User: The target is a ferrous iron transporter FeoA-like domain-containing protein from Clostridia.

Target sequence: MQALSTAAPGKVYTIKWMFGLPEVLDIIRNCQIEEGSEIRVFEKFNGGLIIGNKHKRIAISDDAAARIQV

Starting nanobody, numbered sequentially along its chain: QVQLVESGGGLVQAGGSLRLSCAASGLTLEDHNAAWFRRAPGKEREFVAAISWDGSFTYYADSVKGRFTISRDHAKNTVSLQMNSLRPEDTAVYYCAAAWKLKGWLATEPDGYRYWGQGTRVTVSA

A model of the two together, with the target as the first chain:
């Protein structure tokens, strides 16, 4: 298990665990990103990464990614 | 009543620059993540750039990275897009969008934004 902030670009991960405020997590879950979901890391850039699936992509900061275990 | 109003569009030659501005009324942009999207004729809206509510986190589409800069001015309640080295393929209607602040997350798809402007047209001639 590792923080999403340490994930390698181009790889697929299964979200094990997410930490945050309930209202924040609800918004993220509406994008089909939740515990048990597979997500792909599309890109890492200075300050964050692009994650998602075939249909949706979202930019996430390094700090937010550190709160997601894969 | 929330209103986002874009300005600064126009006709420019390839290689030129434009600065778009988005002024908000009825909401405080300091509490919102903001983004620019664009729609070329016959196409769907595509993501251009986004900036977090506090300005600490930005993300750009690959097609504009290094050429466009998104910024915000809390005192003026505005978000701007500086567009340099413009190309004919940048021709589109540009829309300002805003969503309630979400720390560390910037939507790159239109359905992640609640408030939208009516757009400003940018035409880049060859």
């Amino acid at each position: 298990m590792q923080a999403l902030s340490t994930a390698a670009p181009g790889k697929v991960y299964t979200i094990k665990w997410m930490f945050g405020l309930p209202e924040v997590l609800d918004i993220i879950r509406n994008c089909q990103i939740e515990e048990g979901s597979e997500i792909r890391v599309f890109e890492k850039f200075n300050g964050g990464l692009i994650i998602g699936n075939k249909h949706k992509r979202i930019a996430i900061s390094d700090d937010a990614a550190a709160r997601i275990q894969v | 009543q929330v209103q986002l109003v874009e300005s600064g569009g126009g006709l420019v030659q390839a290689g030129g620059s434009l600065r778009l501005s988005c002024a908000a009324s009825g909401l405080t942009l300091e509490d919102h993540n903001a983004a620019w999207f664009r729609r070329a004729p016959g196409k769907e809206r595509e993501f251009v750039a986004a900036i977090s509510w506090d300005g600490s986190f930005t993300y750009y589409a690959d097609s504009v990275k290094g050429r466009f800069t998104i910024s915000r001015d809390h005192a003026k309640n505005t978000v701007s897009l500086q567009m340099n080295s413009l190309r004919p393929e940048d021709t589109a209607v540009y829309y300002c969008a805003a969503a309630w602040k979400l720390k560390g997350w910037l939507a790159t798809e239109p359905d992640g934004y609640r408030y939208w402007g009516q757009g400003t047209r940018v035409t880049v001639s060859a």

All structures and effects on binding here are computed estimates, untested by experiment.

Would the nanobody's Gly104Phe variant be preferred over the starting design for engaging the target?

Advisor: No, the starting design is predicted to bind better and remains the running best. Gly104, in CDR3, forms a backbone-to-backbone hydrogen bond with target Ser61. The phenylalanine variant cannot be placed reliably on the target, so its contacts offer no explanation.

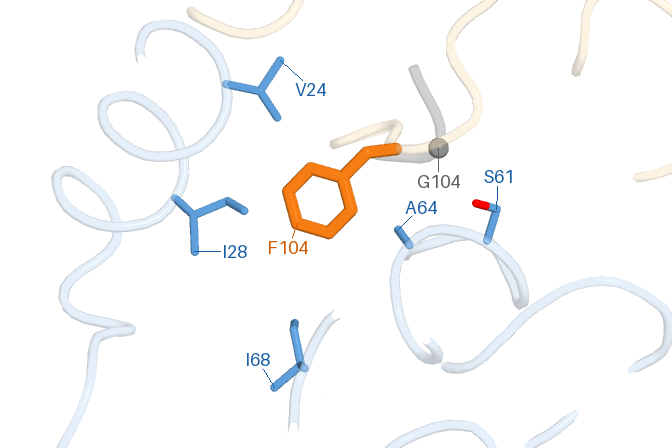
Gly104Phe near target Val24, Ser61 and Ala64, with the old residue in gray, the new one in orange and target residues in blue. These views use one predicted model apiece and draw its polar contacts as dashes; the text goes by what most predictions agree on, which may be fewer bonds.

User: Is Thr108Ile tolerated without loss of affinity?

Advisor: Yes, and predicted affinity even improves greatly, making this the running best. Thr108 in CDR3 hydrogen-bonds to the backbone of target Arg57. Isoleucine gives up that bond but rests against target Ile50, Arg57 and Ile58, while binder Tyr59 shifts its packing from target Ala59 to Glu43. Covering these largely nonpolar strand residues is probably worth more than the hydroxyl's bond.

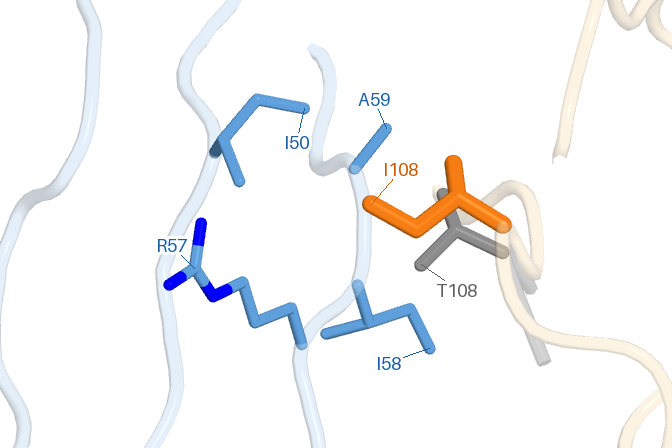
Thr108Ile beside target Ile50, Arg57, Ile58 and Ala59.

User: Characterise the effect of Gly104Leu on binding to the target.

Advisor: Strongly unfavourable: predicted binding suffers badly, so glycine stays. Where glycine bonds to the backbone of target Ser61, leucine leaves the binding arrangement uncertain. A bulky side chain may not fit this part of the loop.

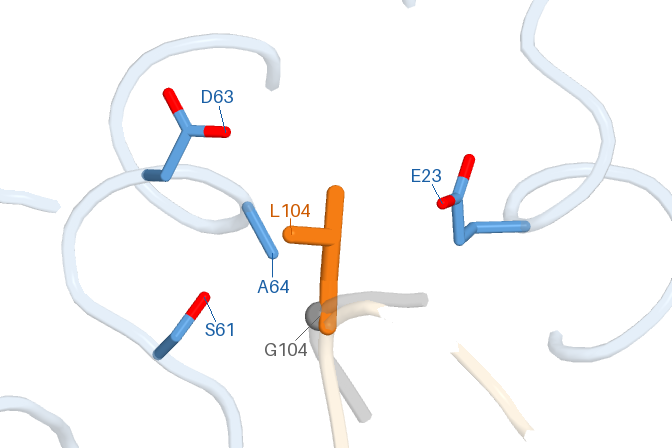
Gly104Leu with target Glu23, Ser61, Asp63 and Ala64.

User: Suppose I introduce Gly112Asp. What happens to binding?

Advisor: Binding is predicted to increase, and the change joins Thr108Ile in the running best. Gly112 in CDR3 has no consistent contact with the target, whereas aspartate forms a salt bridge with target Lys56. Binder Asp111 loses its own bridge to that lysine, which suggests that position 112 is the better place for the negative charge.

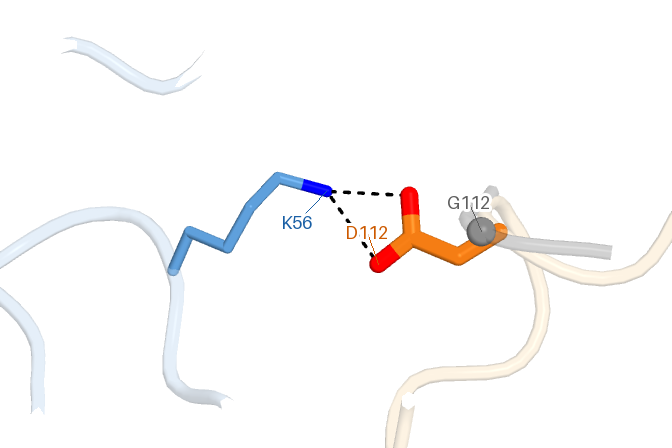
Gly112Asp and target Lys56.

User: How is the thermodynamic favourability of binding affected by Leu102Phe?

Advisor: It goes down sharply in the predictions, so leucine is kept. Leu102 in CDR3 nestles against Val24 and Ile27 on a target helix. Phenylalanine meets target Asp26 instead, and binder Trp105 loses touch with target Ile28, Ile51 and Ile68. The larger ring seems to disturb the loop's hydrophobic packing, and new contacts, such as binder Lys103 against target Glu23, do not appear to compensate.

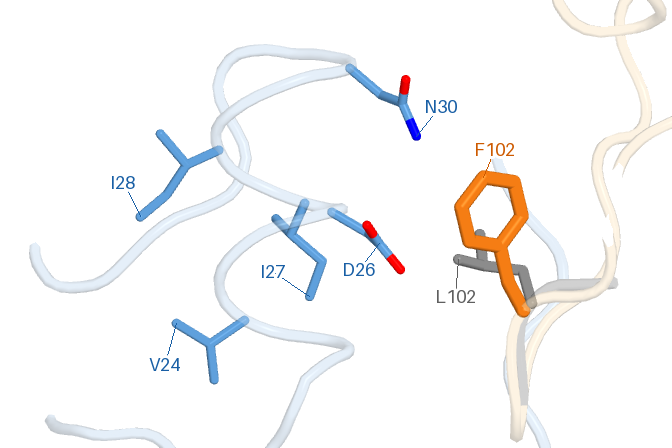
Leu102Phe beside target Val24, Asp26, Ile27 and Ile28.

User: Would Gly104Met be preferred over the running best?

Advisor: No, the running best is predicted to bind far better. Methionine keeps the backbone bond to target Ser61 and reaches target Glu23, Asp63 and Ala64. However, binder Leu102 slips from target Val24 and Ile27 to the polar Asp26 and Asn30, and binder Trp105 loses target Ile28. Making room for the side chain apparently costs its neighbours better contacts.

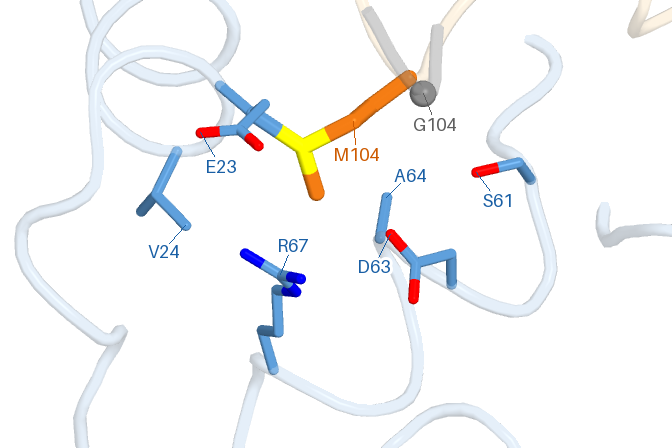
Gly104Met among target Glu23, Ser61, Asp63 and Ala64.

User: Is Leu106Asp tolerated without loss of affinity?

Advisor: No, a large loss of affinity is predicted, and leucine stays. Leu106 in CDR3 pairs its backbone with that of target Ala59, and the variant has no dependable modelled position on the target. Aspartate could make the same bond in principle, so the trouble may be a charge beside a largely nonpolar strand, though no contacts confirm this.

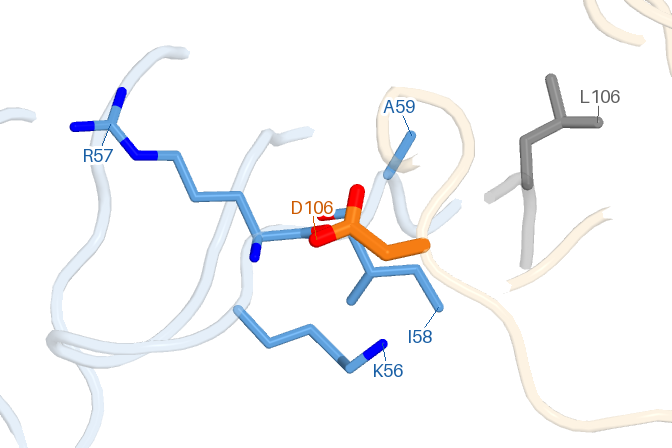
Leu106Asp, overlaid on the earlier design's pose, with target Lys56, Arg57, Ile58 and Ala59.

User: Characterise the effect of Trp105Ile.

Advisor: Very unfavourable: modelled binding suffers greatly, and the running best stands. Trp105 in CDR3 spans a hydrophobic cluster of target Ile28, Ile51, Ile58, Ile60 and Ile68. Isoleucine reaches only target Val24, Ile58 and Ile60, and binder Leu102 loses its contact with Val24. Although hydrophobic, isoleucine is probably too small to replace the broad indole ring.

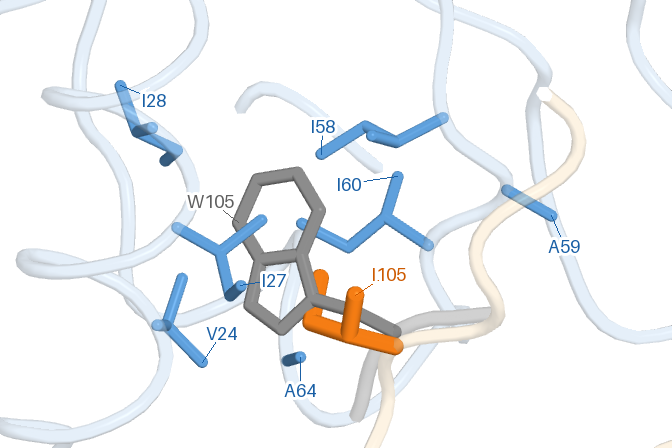
Trp105Ile with target Val24, Ile28, Ile58 and Ile60.

User: If I introduce Glu109Leu, what happens to binding?

Advisor: Binding is expected to decrease, so glutamate is retained. Glu109 in CDR3 lies against target Lys56, forms a salt bridge with it and hydrogen-bonds to the backbone of target Arg57. Leucine touches both residues but can make neither polar interaction, which likely explains the decline. The salt bridge between binder framework residue Lys65 and target Glu43 also disappears.

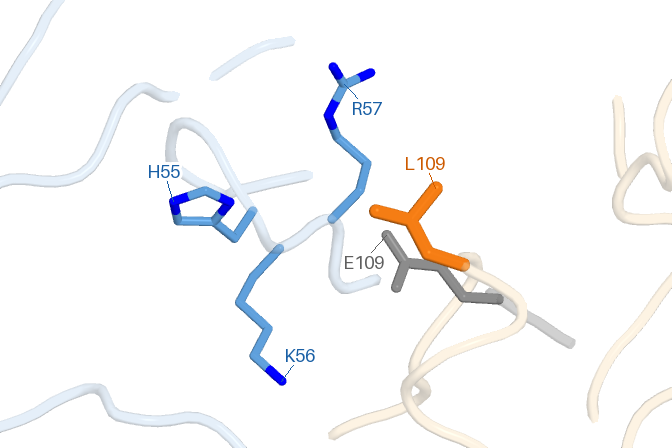
Glu109Leu beside target His55, Lys56 and Arg57.

User: How does Asp112Ser affect the thermodynamic favourability of binding?

Advisor: Computed favourability drops steeply, so Asp112 is carried forward. Serine only grazes target Lys56, with no salt bridge, and binder Ile108 comes away from target Ile50 and Ile58. Since aspartate outperforms both glycine and serine, its charge probably matters, perhaps also by steadying the nearby loop.

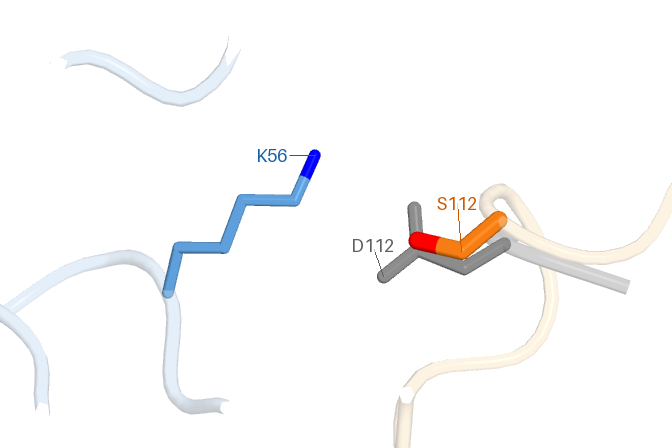
Asp112Ser and target Lys56.

User: Would the Tyr59Phe variant be preferred over the running best?

Advisor: No, the running best is expected to bind much better. Tyr59 in CDR2 hydrogen-bonds to target Glu43 and sits against Glu43, Phe45 and Ile50. Phenylalanine still meets Phe45 and Ile50 and adds target Ala59, but no longer engages Glu43. Binder Ile108 also loses target Ile50. The hydroxyl seems important as a bonding partner, and may help position the ring.

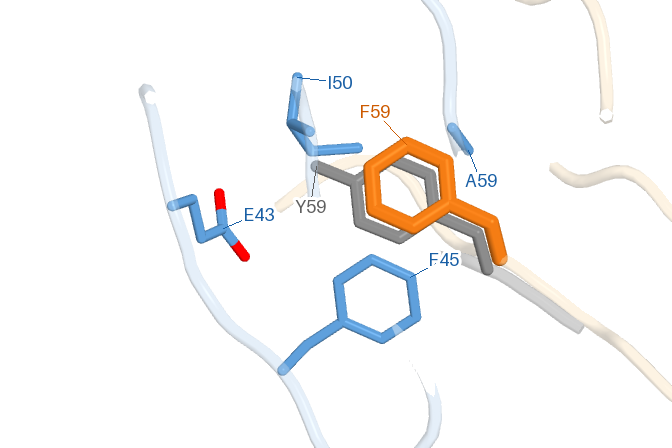
Tyr59Phe with target Glu43, Phe45, Ile50 and Ala59.

User: Is Gly104Asn tolerated without loss of affinity?

Advisor: No, predicted affinity falls a long way, and glycine remains. Asparagine preserves the backbone pairing with target Ser61 and adds hydrogen bonding and packing there. Yet binder Trp105 loses target Ile28 and Ile68 while picking up Ile27. The extra polar contacts may come at the price of a poorly seated tryptophan.

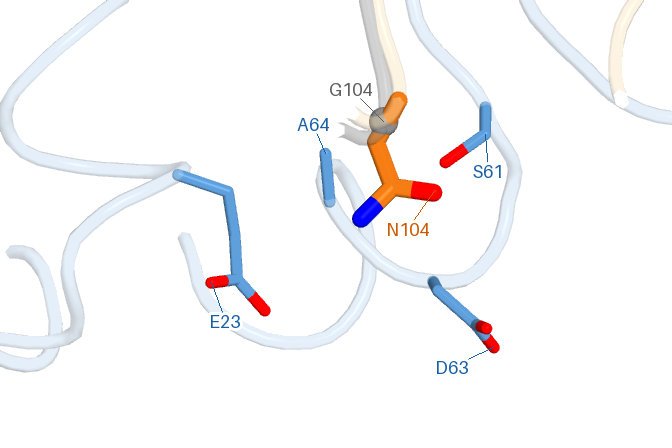
Gly104Asn near target Glu23, Ser61, Asp63 and Ala64.

User: Characterise the effect of Gly104Glu on binding.

Advisor: Highly unfavourable: predicted binding is much weaker, and the change is dropped. Glutamate keeps the backbone bond to target Ser61, hydrogen-bonds to the backbone of target Ala64 and forms a salt bridge with target Arg67. It also approaches the like-charged target Asp63, and binder Ile108 loses target Ile58. Repulsion may contribute, but uncharged replacements also fare poorly, so a need for glycine's small size or backbone flexibility is the likelier common cause.

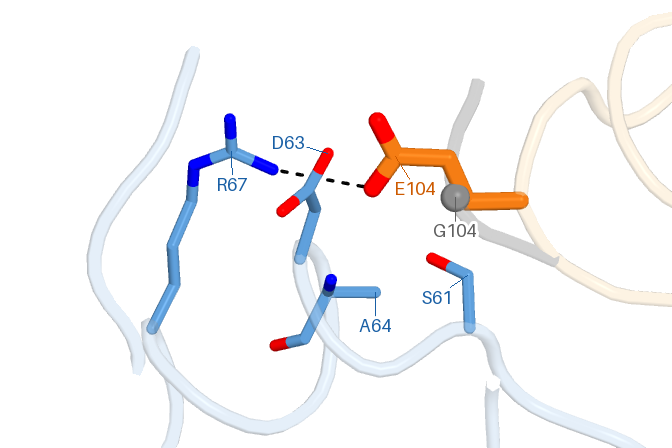
Gly104Glu among target Ser61, Asp63, Ala64 and Arg67.

User: Say I introduce Ala107Phe. What happens to binding?

Advisor: Predicted binding increases, and this variant becomes the running best. Ala107 in CDR3 hardly reaches target Ile58, whereas phenylalanine lies against it. The backbone of binder Gly104 also gains further hydrogen bonding to target Ser61. The ring plausibly covers hydrophobic surface that alanine leaves exposed.

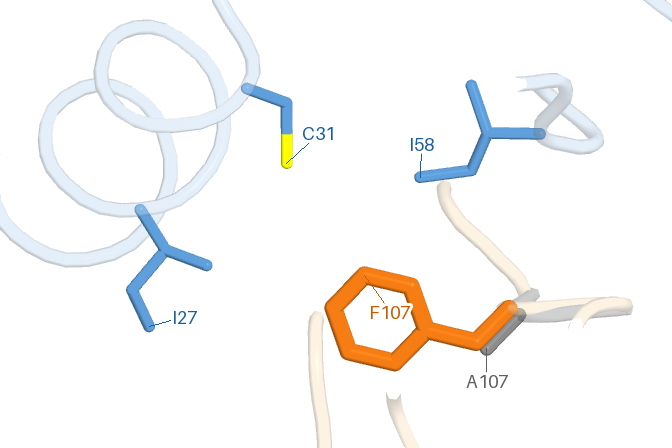
Ala107Phe beside target Ile27, Cys31 and Ile58.

User: With Phe107 in place, how is the favourability of binding affected by Trp105Ile?

Advisor: It is again predicted to go down sharply, so tryptophan stays. Isoleucine holds on to target Ile28 and Ile60 but loses Ile51, Ile58 and Ile68. Binder Leu102 and Lys103 also part from target Val24 and Leu21, respectively. Binder Phe107 gains contact with target Ile27, but apparently cannot stand in for the missing indole.

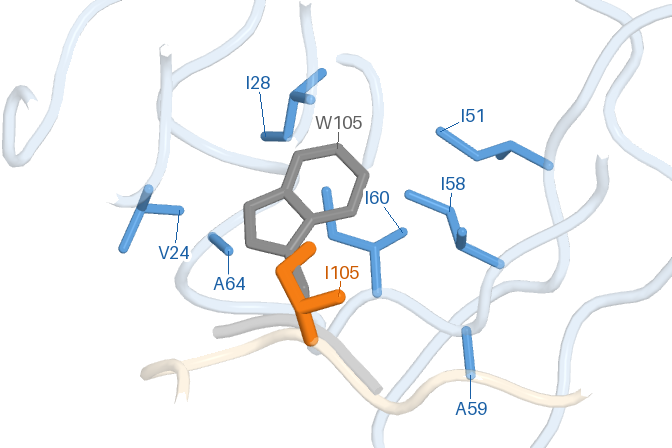
Trp105Ile with target Ile28, Ile51, Ile58 and Ile60.

User: Would Phe57Tyr be preferred over the running best?

Advisor: No, the running best binds better in the predictions. Phe57 in CDR2 fits against target Phe45, Ala59, Ile60 and Ser61, while tyrosine retains only Ser61. The added hydroxyl may be hard to accommodate there, pushing the ring off its nonpolar partners.

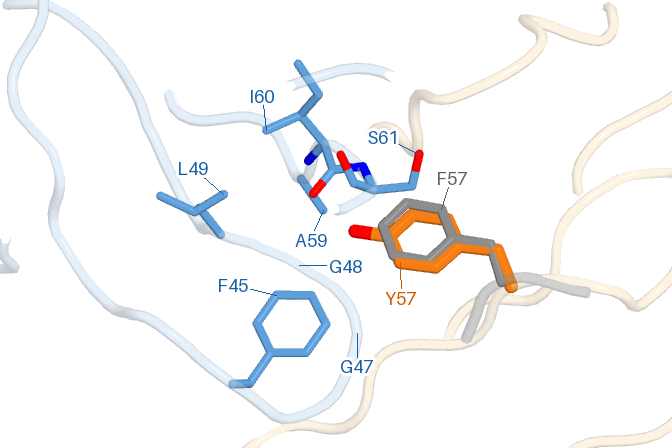
Phe57Tyr near target Phe45, Ala59, Ile60 and Ser61.

User: Which design is best overall, and what does this target want from a binder?

Advisor: The best is Ala107Phe/Thr108Ile/Gly112Asp, which has a confidently modelled interface and is predicted to bind far better than the starting design.

Its sequence: QVQLVESGGGLVQAGGSLRLSCAASGLTLEDHNAAWFRRAPGKEREFVAAISWDGSFTYYADSVKGRFTISRDHAKNTVSLQMNSLRPEDTAVYYCAAAWKLKGWLFIEPDDYRYWGQGTRVTVSA

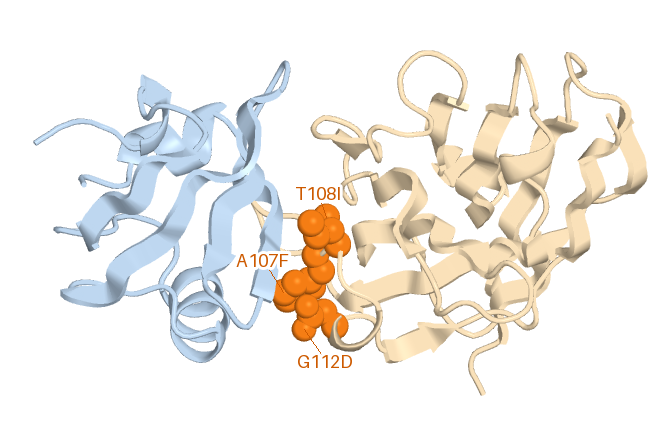
The whole final complex, with the target in pale blue, the binder in pale orange and side chains that differ from the start as orange spheres.

The predictions favour a CDR3 that pairs its backbone with a target strand, through binder Gly104 to target Ser61 and binder Leu106 to target Ala59, and surrounds that pairing with well-fitted hydrophobic side chains. Binder Trp105 spans the target's isoleucine cluster, and Leu102 meets the target helix at Val24 and Ile27. Phenylalanine at binder position 107 and isoleucine at 108 cover target Ile58, with the latter also reaching Ile50.

They also favour specific polar partners around this core: acidic side chains at binder positions 109 and 112 for target Lys56, and the hydroxyl of binder Tyr59 for target Glu43, which also pairs with binder Lys65. Binder position 57 does better with a plain phenyl ring than with tyrosine.

The binder changes they argue against are adding a side chain at 104, shrinking Trp105, enlarging Leu102 to a ring, placing an acid at 106, and removing the charges at 109 and 112 or the hydroxyl at 59. New local contacts tend not to improve predicted binding when they unseat the hydrophobic packing around them.